Client: How does a binder grip a surface where exposed methionine, leucine and valine side chains lie among charged and polar groups? My target is a carrier domain-containing protein from Bacteroidales, and I have a helical minibinder for it.

Target: MTKEEILQQLNDIFRRVLNNKLTLTYDMSAKDVDGWDSMTNLMLIGEIEKHYDIHFKMREIVKLANVGELCDTILKKIA

Starting binder: NEEDEVYTLEDTREVATFEGELIGQLAPKIKPSKKEGEAKRLHDRMKRNHKGVKDYLEDDGGDPEERRKKLVRNIRSFRRSAYAHLQILKEEAQ

A model of the two together, with the target as the first chain:
Amino acid sequence: MTKEEILQQLNDIFRRVLNNKLTLTYDMSAKDVDGWDSMTNLMLIGEIEKHYDIHFKMREIVKLANVGELCDTILKKIA
Amino acid sequence: NEEDEVYTLEDTREVATFEGELIGQLAPKIKPSKKEGEAKRLHDRMKRNHKGVKDYLEDDGGDPEERRKKLVRNIRSFRRSAYAHLQILKEEAQ
Repeated sequence: MTKEEILQQLNDIFRRVLNNKLTLTYDMSAKDVDGWDSMTNLMLIGEIEKHYDIHFKMREIVKLANVGELCDTILKKIA
Repeated sequence: NEEDEVYTLEDTREVATFEGELIGQLAPKIKPSKKEGEAKRLHDRMKRNHKGVKDYLEDDGGDPEERRKKLVRNIRSFRRSAYAHLQILKEEAQ
């Protein structure tokens, strides 16, 4: 699975959880995305963990700077 | 589901500060379910986890490794319980 394929899947997850029409880019962060707050972040992480059958370490969650890093972290965990 | 990864003292403080603020923002927004049973247990667990994180932030006594493990357990338990609880509240709103 490629980083671009993960980004496309995250588009679907984010749109469903945030109820928006946003198309993600790698440099986006929570400040750039309407509806991405502490509650929806918890929901997004939970949905992603369920979708890929993975677990994020807390340091990974705290240190995520943008969507690109989220994709990279997912790639590492599913490899 | 405990993290066995070794953290520096600075990493532990960073995690505690970030997650403590998030939990503090979430706890008032997550209201009790009208359902009894599992929803009540999840909500009660979230309250205990929130207190556990606050206790960590207010008291630095004791064994650093045990304090780290307890903090990590409380944060992960809160996140799992909150996710499950929010799914129940979503169903109630239907």

Consultant: It has to cover greasy surface without stranding polar groups away from water. Every structure and binding outcome here comes from prediction rather than measurement. Each round makes substitutions in the baseline, the best binder so far.

Client: Take R to K at position 79 and Y to K at position 83, in binder helix 3. R79 grazes target N41, L42, I45 and I61; Y83 lies against target L42, M43, G46 and E47, hydrogen-bonding to E47. I need something at least as good as the baseline. Does this clear that bar?

Consultant: No, it is predicted to fall far short, with no reliable placement on the target. Losing the aromatic ring may contribute, but the substitutions cannot be separated.

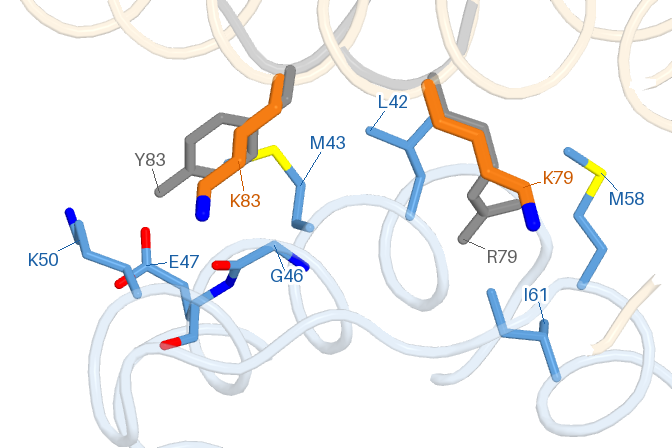
R to K at position 79 and Y to K at position 83, overlaid on the earlier pose near target L42, M43 and E47, with old side chains gray, new ones orange and target residues blue. These views use one predicted model apiece and draw its polar contacts as dashes; a bond that most other predictions lack is treated as absent in the text.

Client: Categorise F to Y at position 18, in helix 1, with R to L at position 79: affinity-enhancing, reducing or neutral? F18 rests on target V62, and R79 skims the area around target L42.

Consultant: Strongly affinity-reducing, as modelled. No dependable complex emerges, so contacts cannot explain the loss or assign it to either substitution.

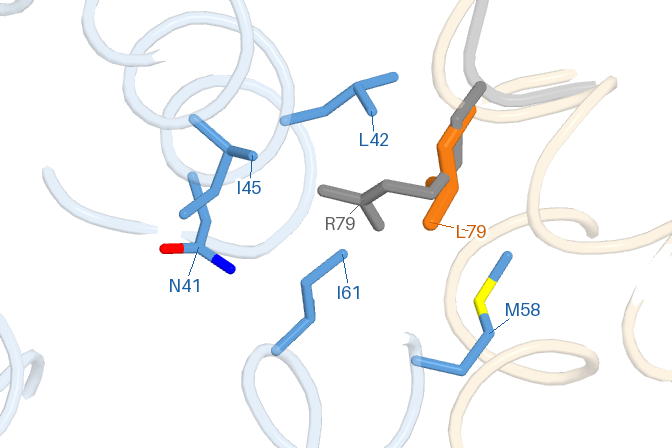
R to L at position 79, near target N41, L42, I45, M58 and I61.

Client: True or false: F to I at position 18 with Q to L at position 25 strengthens binding. F18 touches target V62; Q25, further along helix 1, hydrogen-bonds to target S38.

Consultant: True, predicted binding improves greatly, and this becomes the baseline. I18 still touches target V62, while L25 brushes target D37, S38 and M39. The binder shifts: its V15 reaches target V62, and its E21 and V6 backbone hydrogen-bond to target S38 and R59 respectively. That reseating may matter more than either side chain's own contacts.

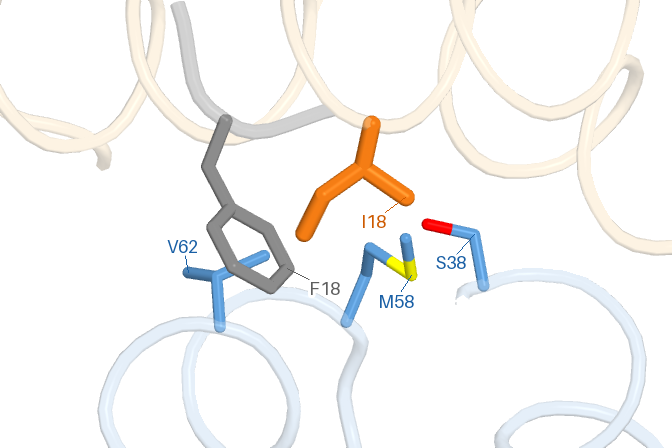
F to I at position 18, with the old binder overlaid on the new pose, near target S38, M58 and V62.

Client: D11, in helix 1, forms salt bridges with target R59 and K63. With D to E at position 11, would the binder hold more firmly?

Consultant: No, much less firmly in the prediction. E11 keeps both bridges, but binder V15 leaves target V62 and binder K90 loses its bridge to target E47. The extra length may disturb the fit elsewhere.

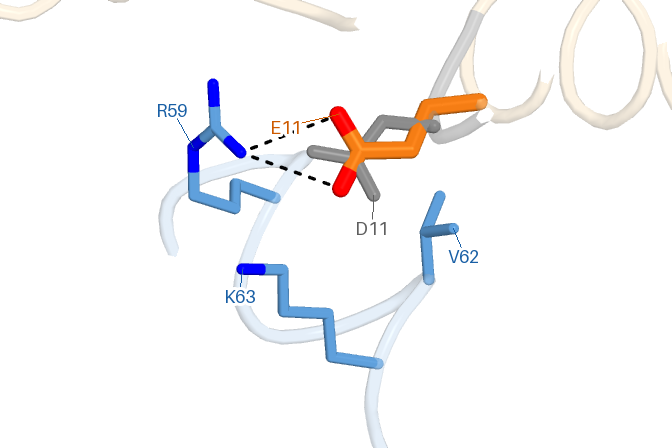
D to E at position 11, near target R59, V62 and K63.

Client: Does E to Q at position 5 with I to Q at position 75 at least match the baseline? E5, in a loop, leans on target K57, and I75, in helix 3, on target M58.

Consultant: No, computed binding falls well short. Q5 has no lasting contact and Q75 only grazes target M58. A polar amide probably covers methionine poorly, though either substitution could be responsible.

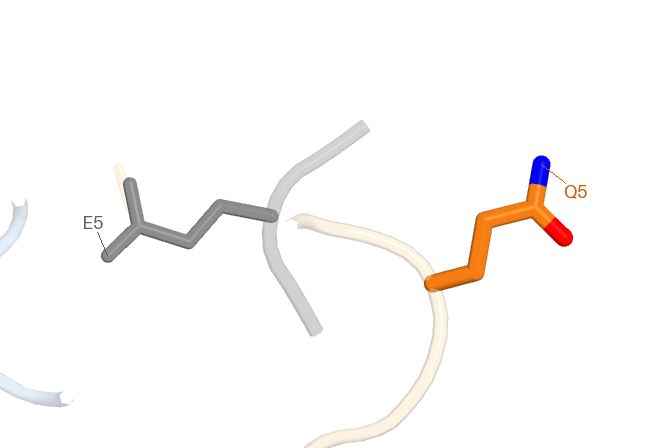
E to Q at position 5, with the old binder overlaid on the new pose and no target residue close enough to draw.

Client: How would you categorise I to Y at position 18? I18 sits against target V62.

Consultant: Strongly affinity-enhancing in the prediction, and the new baseline. Y18 contacts target S38, M58, I61 and V62, and hydrogen-bonds to target N41 and the S38 backbone. Its ring and hydroxyl seem to suit a greasy spot with a polar edge. Tyrosine was also in the losing pair of round two, so its benefit apparently depends on the surrounding residues.

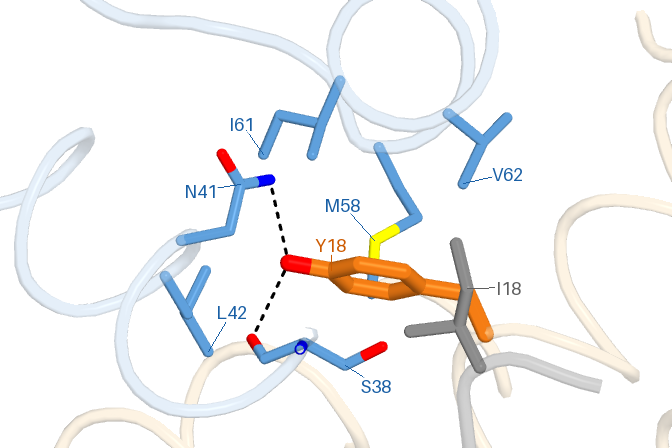
I to Y at position 18, near target S38, N41, M58, I61 and V62.

Client: True or false: V to I at position 15 with L to Q at position 25 tightens binding. In helix 1, V15 meets target M58 and V62, and L25 now covers target D37, S38 and M39.

Consultant: False; modelled binding gets far weaker. Of those partners, I15 keeps only M58, and Q25 only S38, with a hydrogen bond. The binder moves, and its Y7 loses a hydrogen bond to the target R59 backbone. Crowding at 15 or reduced coverage at 25 could explain it.

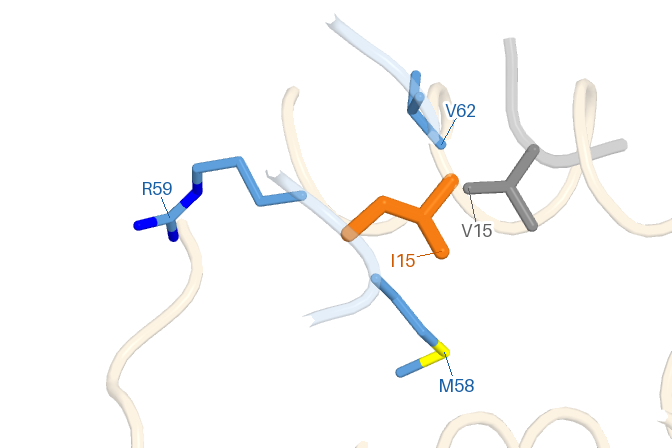
V to I at position 15, near target M58, R59 and V62.

Client: E21, in helix 1, hydrogen-bonds to target S38. Would E to H at position 21 give a firmer hold?

Consultant: No, a far looser one is expected, and the binder has no convincing position. Histidine may be unable to replace the carboxylate as a partner for that serine.

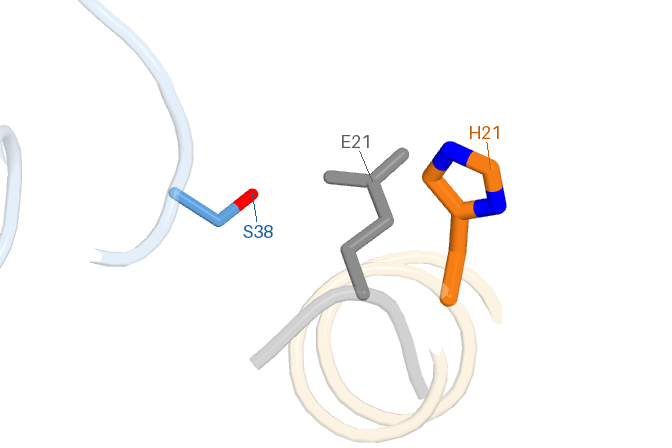
E to H at position 21, overlaid on the earlier pose near target S38.

Client: Consider D to L at position 11 with K to E at position 29, both in helix 1. D11 touches target R59 and forms a salt bridge with target K63; K29 lies on target M39. Does that clear the bar?

Consultant: No, it is predicted to miss widely, with no trustworthy arrangement. Removing an acid beside two basic target residues is a plausible cause, but so is the charge reversal at 29.

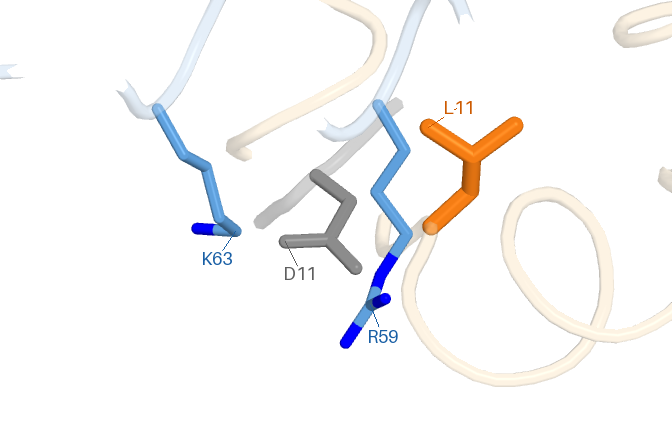
D to L at position 11, overlaid on the earlier pose near target R59 and K63.

Client: Categorise L to F at position 25 with L to F at position 86. L25 covers target D37, S38 and M39; L86, in helix 3, covers target M39, L42 and M43.

Consultant: Sharply affinity-reducing, as computed. F25 merely brushes target D37 and M39, and F86 keeps the methionines but loses target L42. The rigid rings seem to fit less closely despite their size, though neither is tested alone.

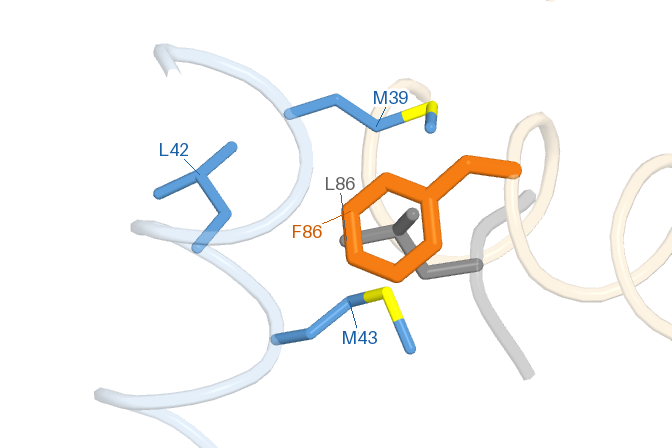
L to F at position 86, near target M39, L42 and M43.

Client: True or false: V to D at position 6 with V to M at position 15 strengthens binding. Loop residue V6 lightly touches target R59; V15 rests on target M58 and V62.

Consultant: False; predicted binding is much weaker, without a credible complex. Position 15 may have little spare room, but both larger residues tried there come with a second substitution.

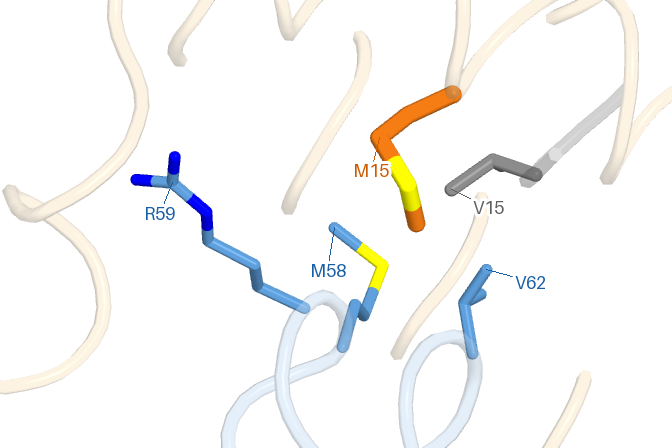
V to M at position 15, near target M58, R59 and V62.

Client: Would L to M at position 25 with R to L at position 79 grip more firmly? L25 contacts target D37, S38 and M39. R79 now forms a salt bridge with target E49, hydrogen-bonds to the target F56 backbone and lies against target M58 and I61.

Consultant: Yes, more firmly by prediction, and both carry forward. M25 keeps the same partners. L79 gives up the polar bonds but touches target L42 as well as M58 and I61, and the binder's D4 backbone gains a hydrogen bond to target K57. Better hydrophobic coverage may explain the gain. Neither substitution earns sole credit, and round two suggests that L79 needs a suitable setting.

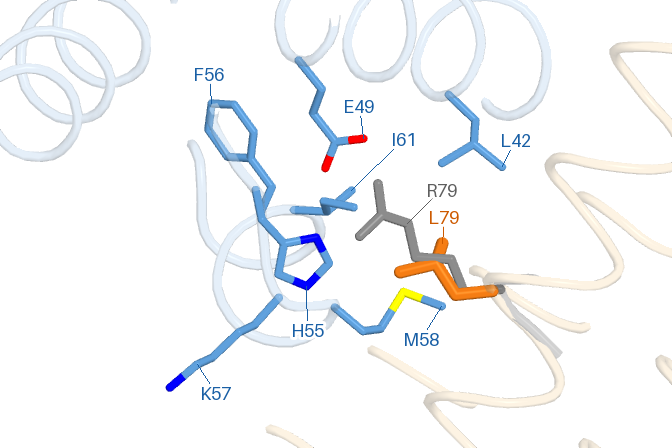
R to L at position 79, near target L42, E49, F56, M58 and I61.

Client: E14, in helix 1, touches target V62 and forms a salt bridge with target K63. Is E to Q at position 14 at least as good as the baseline?

Consultant: Yes, modelled binding about matches it, though the baseline keeps E14. Q14 retains target V62 without the bridge, so that charge pair appears dispensable, perhaps because binder D11 also engages target K63.

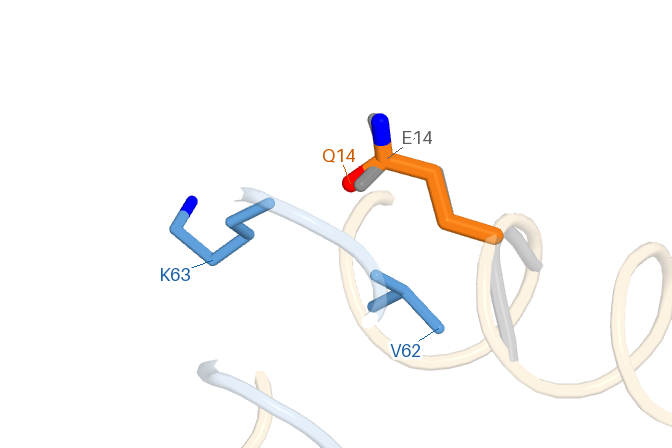
E to Q at position 14, near target V62 and K63.

Client: Which category fits Y to R at position 7 with K to E at position 90? Loop residue Y7 lies along target R59 and hydrogen-bonds to its backbone. K90, in helix 3, pairs with target E47 but sits near target K50.

Consultant: Heavily affinity-reducing in the prediction, with no reliable docking. R7 might repel target R59, and E90 might repel target E47; their shares are unknown.

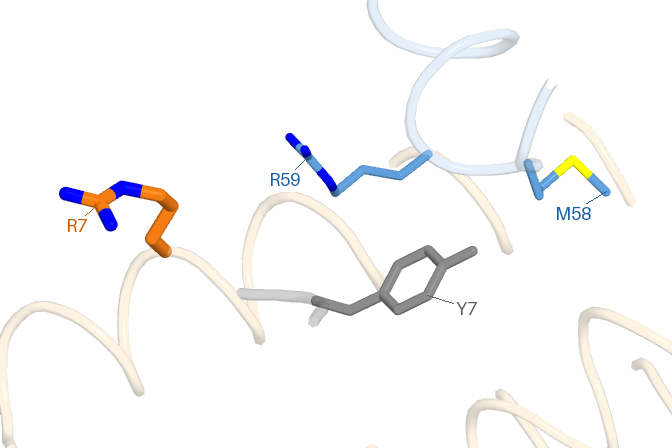
Y to R at position 7, overlaid on the earlier pose near target M58 and R59.

Client: True or false: L to Y at position 79 with Q to D at position 87 improves binding. L79 contacts target L42, M58 and I61; Q87, also in helix 3, just reaches target K50.

Consultant: False; computed binding drops steeply. Y79 keeps only target L42, D87 has no stable partner, and the binder loop loses hydrogen bonds from D4 and Y7. Tyrosine may be too bulky here, although D87 could contribute.

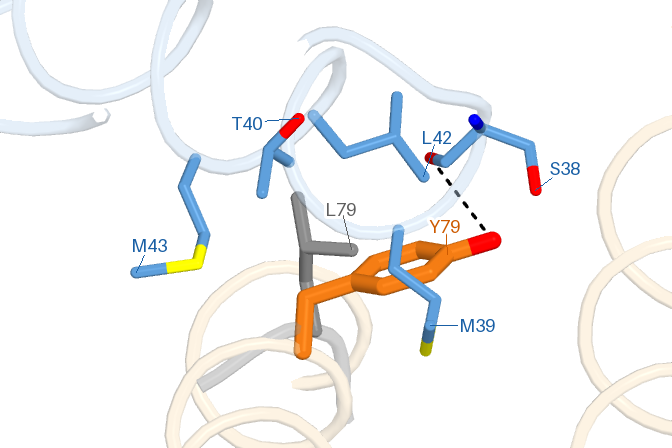
L to Y at position 79, with the old binder overlaid on the new pose, near target S38, M39, L42 and M43.

Client: A82, in helix 3, hardly meets target L42. With A to R at position 82, would the hold be firmer?

Consultant: No, it is expected to be far weaker, and no clear binding position emerges. A long, charged side chain probably cannot be accommodated beside that leucine.

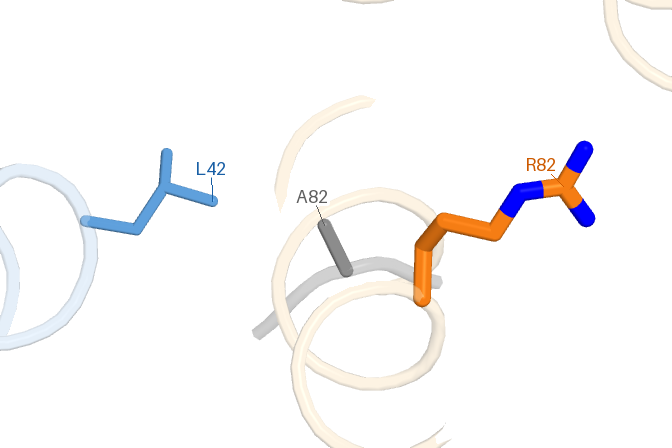
A to R at position 82, near target L42.

Client: K29 rests on target M39. Does K to W at position 29 meet the baseline?

Consultant: No, it is predicted to fall far below, with its placement uncertain. Lysine's slim, flexible chain may lie along the methionine in a way that a broad indole cannot.

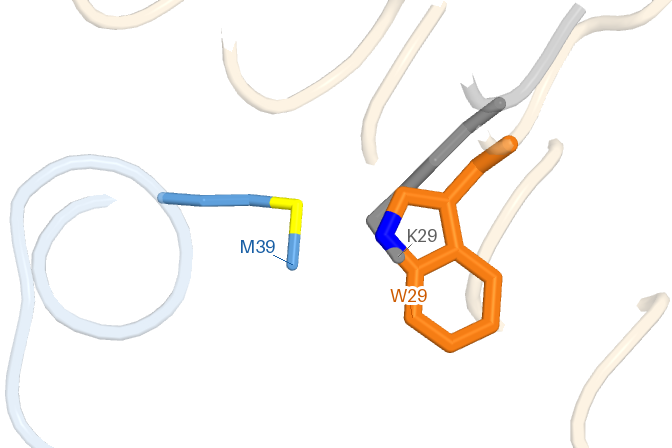
K to W at position 29, overlaid on the earlier pose near target M39.

Client: Categorise L to E at position 86, where leucine contacts target M39, L42 and M43.

Consultant: Strongly affinity-reducing, as modelled, with no convincing complex. Burying a carboxylate against those nonpolar side chains would likely strip away its water without supplying a partner.

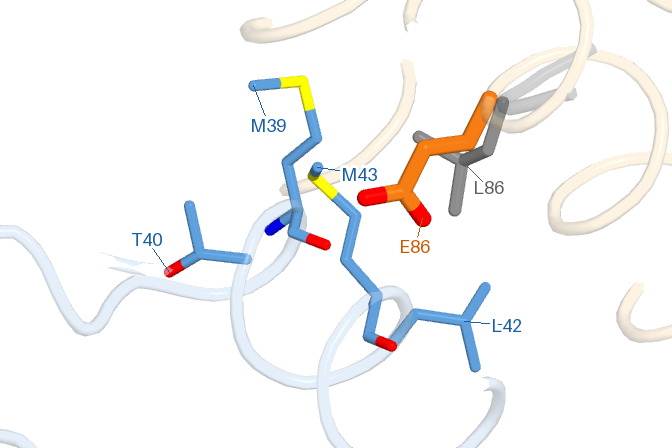
L to E at position 86, overlaid on the earlier pose near target M39, L42 and M43.

Client: Which design ranks highest overall?

Consultant: The one from round twelve, with a confidently modelled interface and far better predicted binding than the start. It carries F to Y at position 18, Q to M at position 25 and R to L at position 79.

Its sequence: NEEDEVYTLEDTREVATYEGELIGMLAPKIKPSKKEGEAKRLHDRMKRNHKGVKDYLEDDGGDPEERRKKLVRNIRSFLRSAYAHLQILKEEAQ

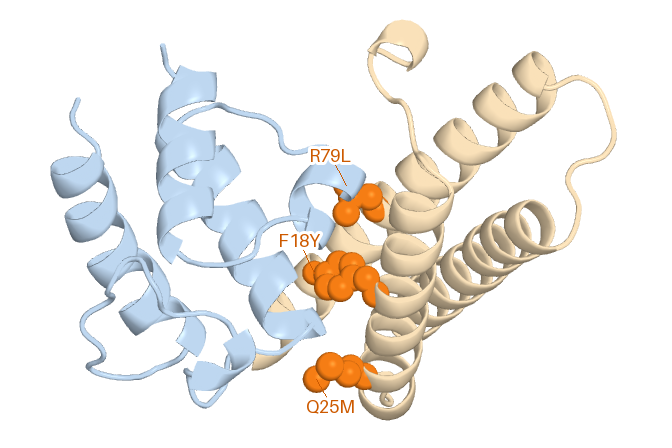
The whole final complex, with the target pale blue, the binder pale orange and the side chains that differ from the start as orange spheres.

Client: So what does this target want from a binder?

Consultant: The predictions favor closely fitted nonpolar side chains over target M39, L42, M43, M58, I61 and V62. On the binder, that means V15, I75, L79 and L86, with methionine or leucine at 25, although much of this evidence comes from paired substitutions. Binder Y18 gives the clearest single gain, combining packing with hydrogen bonds to target S38 and N41.

Around that core, they favor binder E21 for target S38, a short acid at 11 for target K63, a slender lysine at 29 and a small residue at 82. Binder Y7 and K90 are probably worth keeping, while the charge at 14 looks optional. They argue against charge at 82 or 86, large rings at 25, 29, 79 or 86, and assuming that a substitution behaves alike in every background.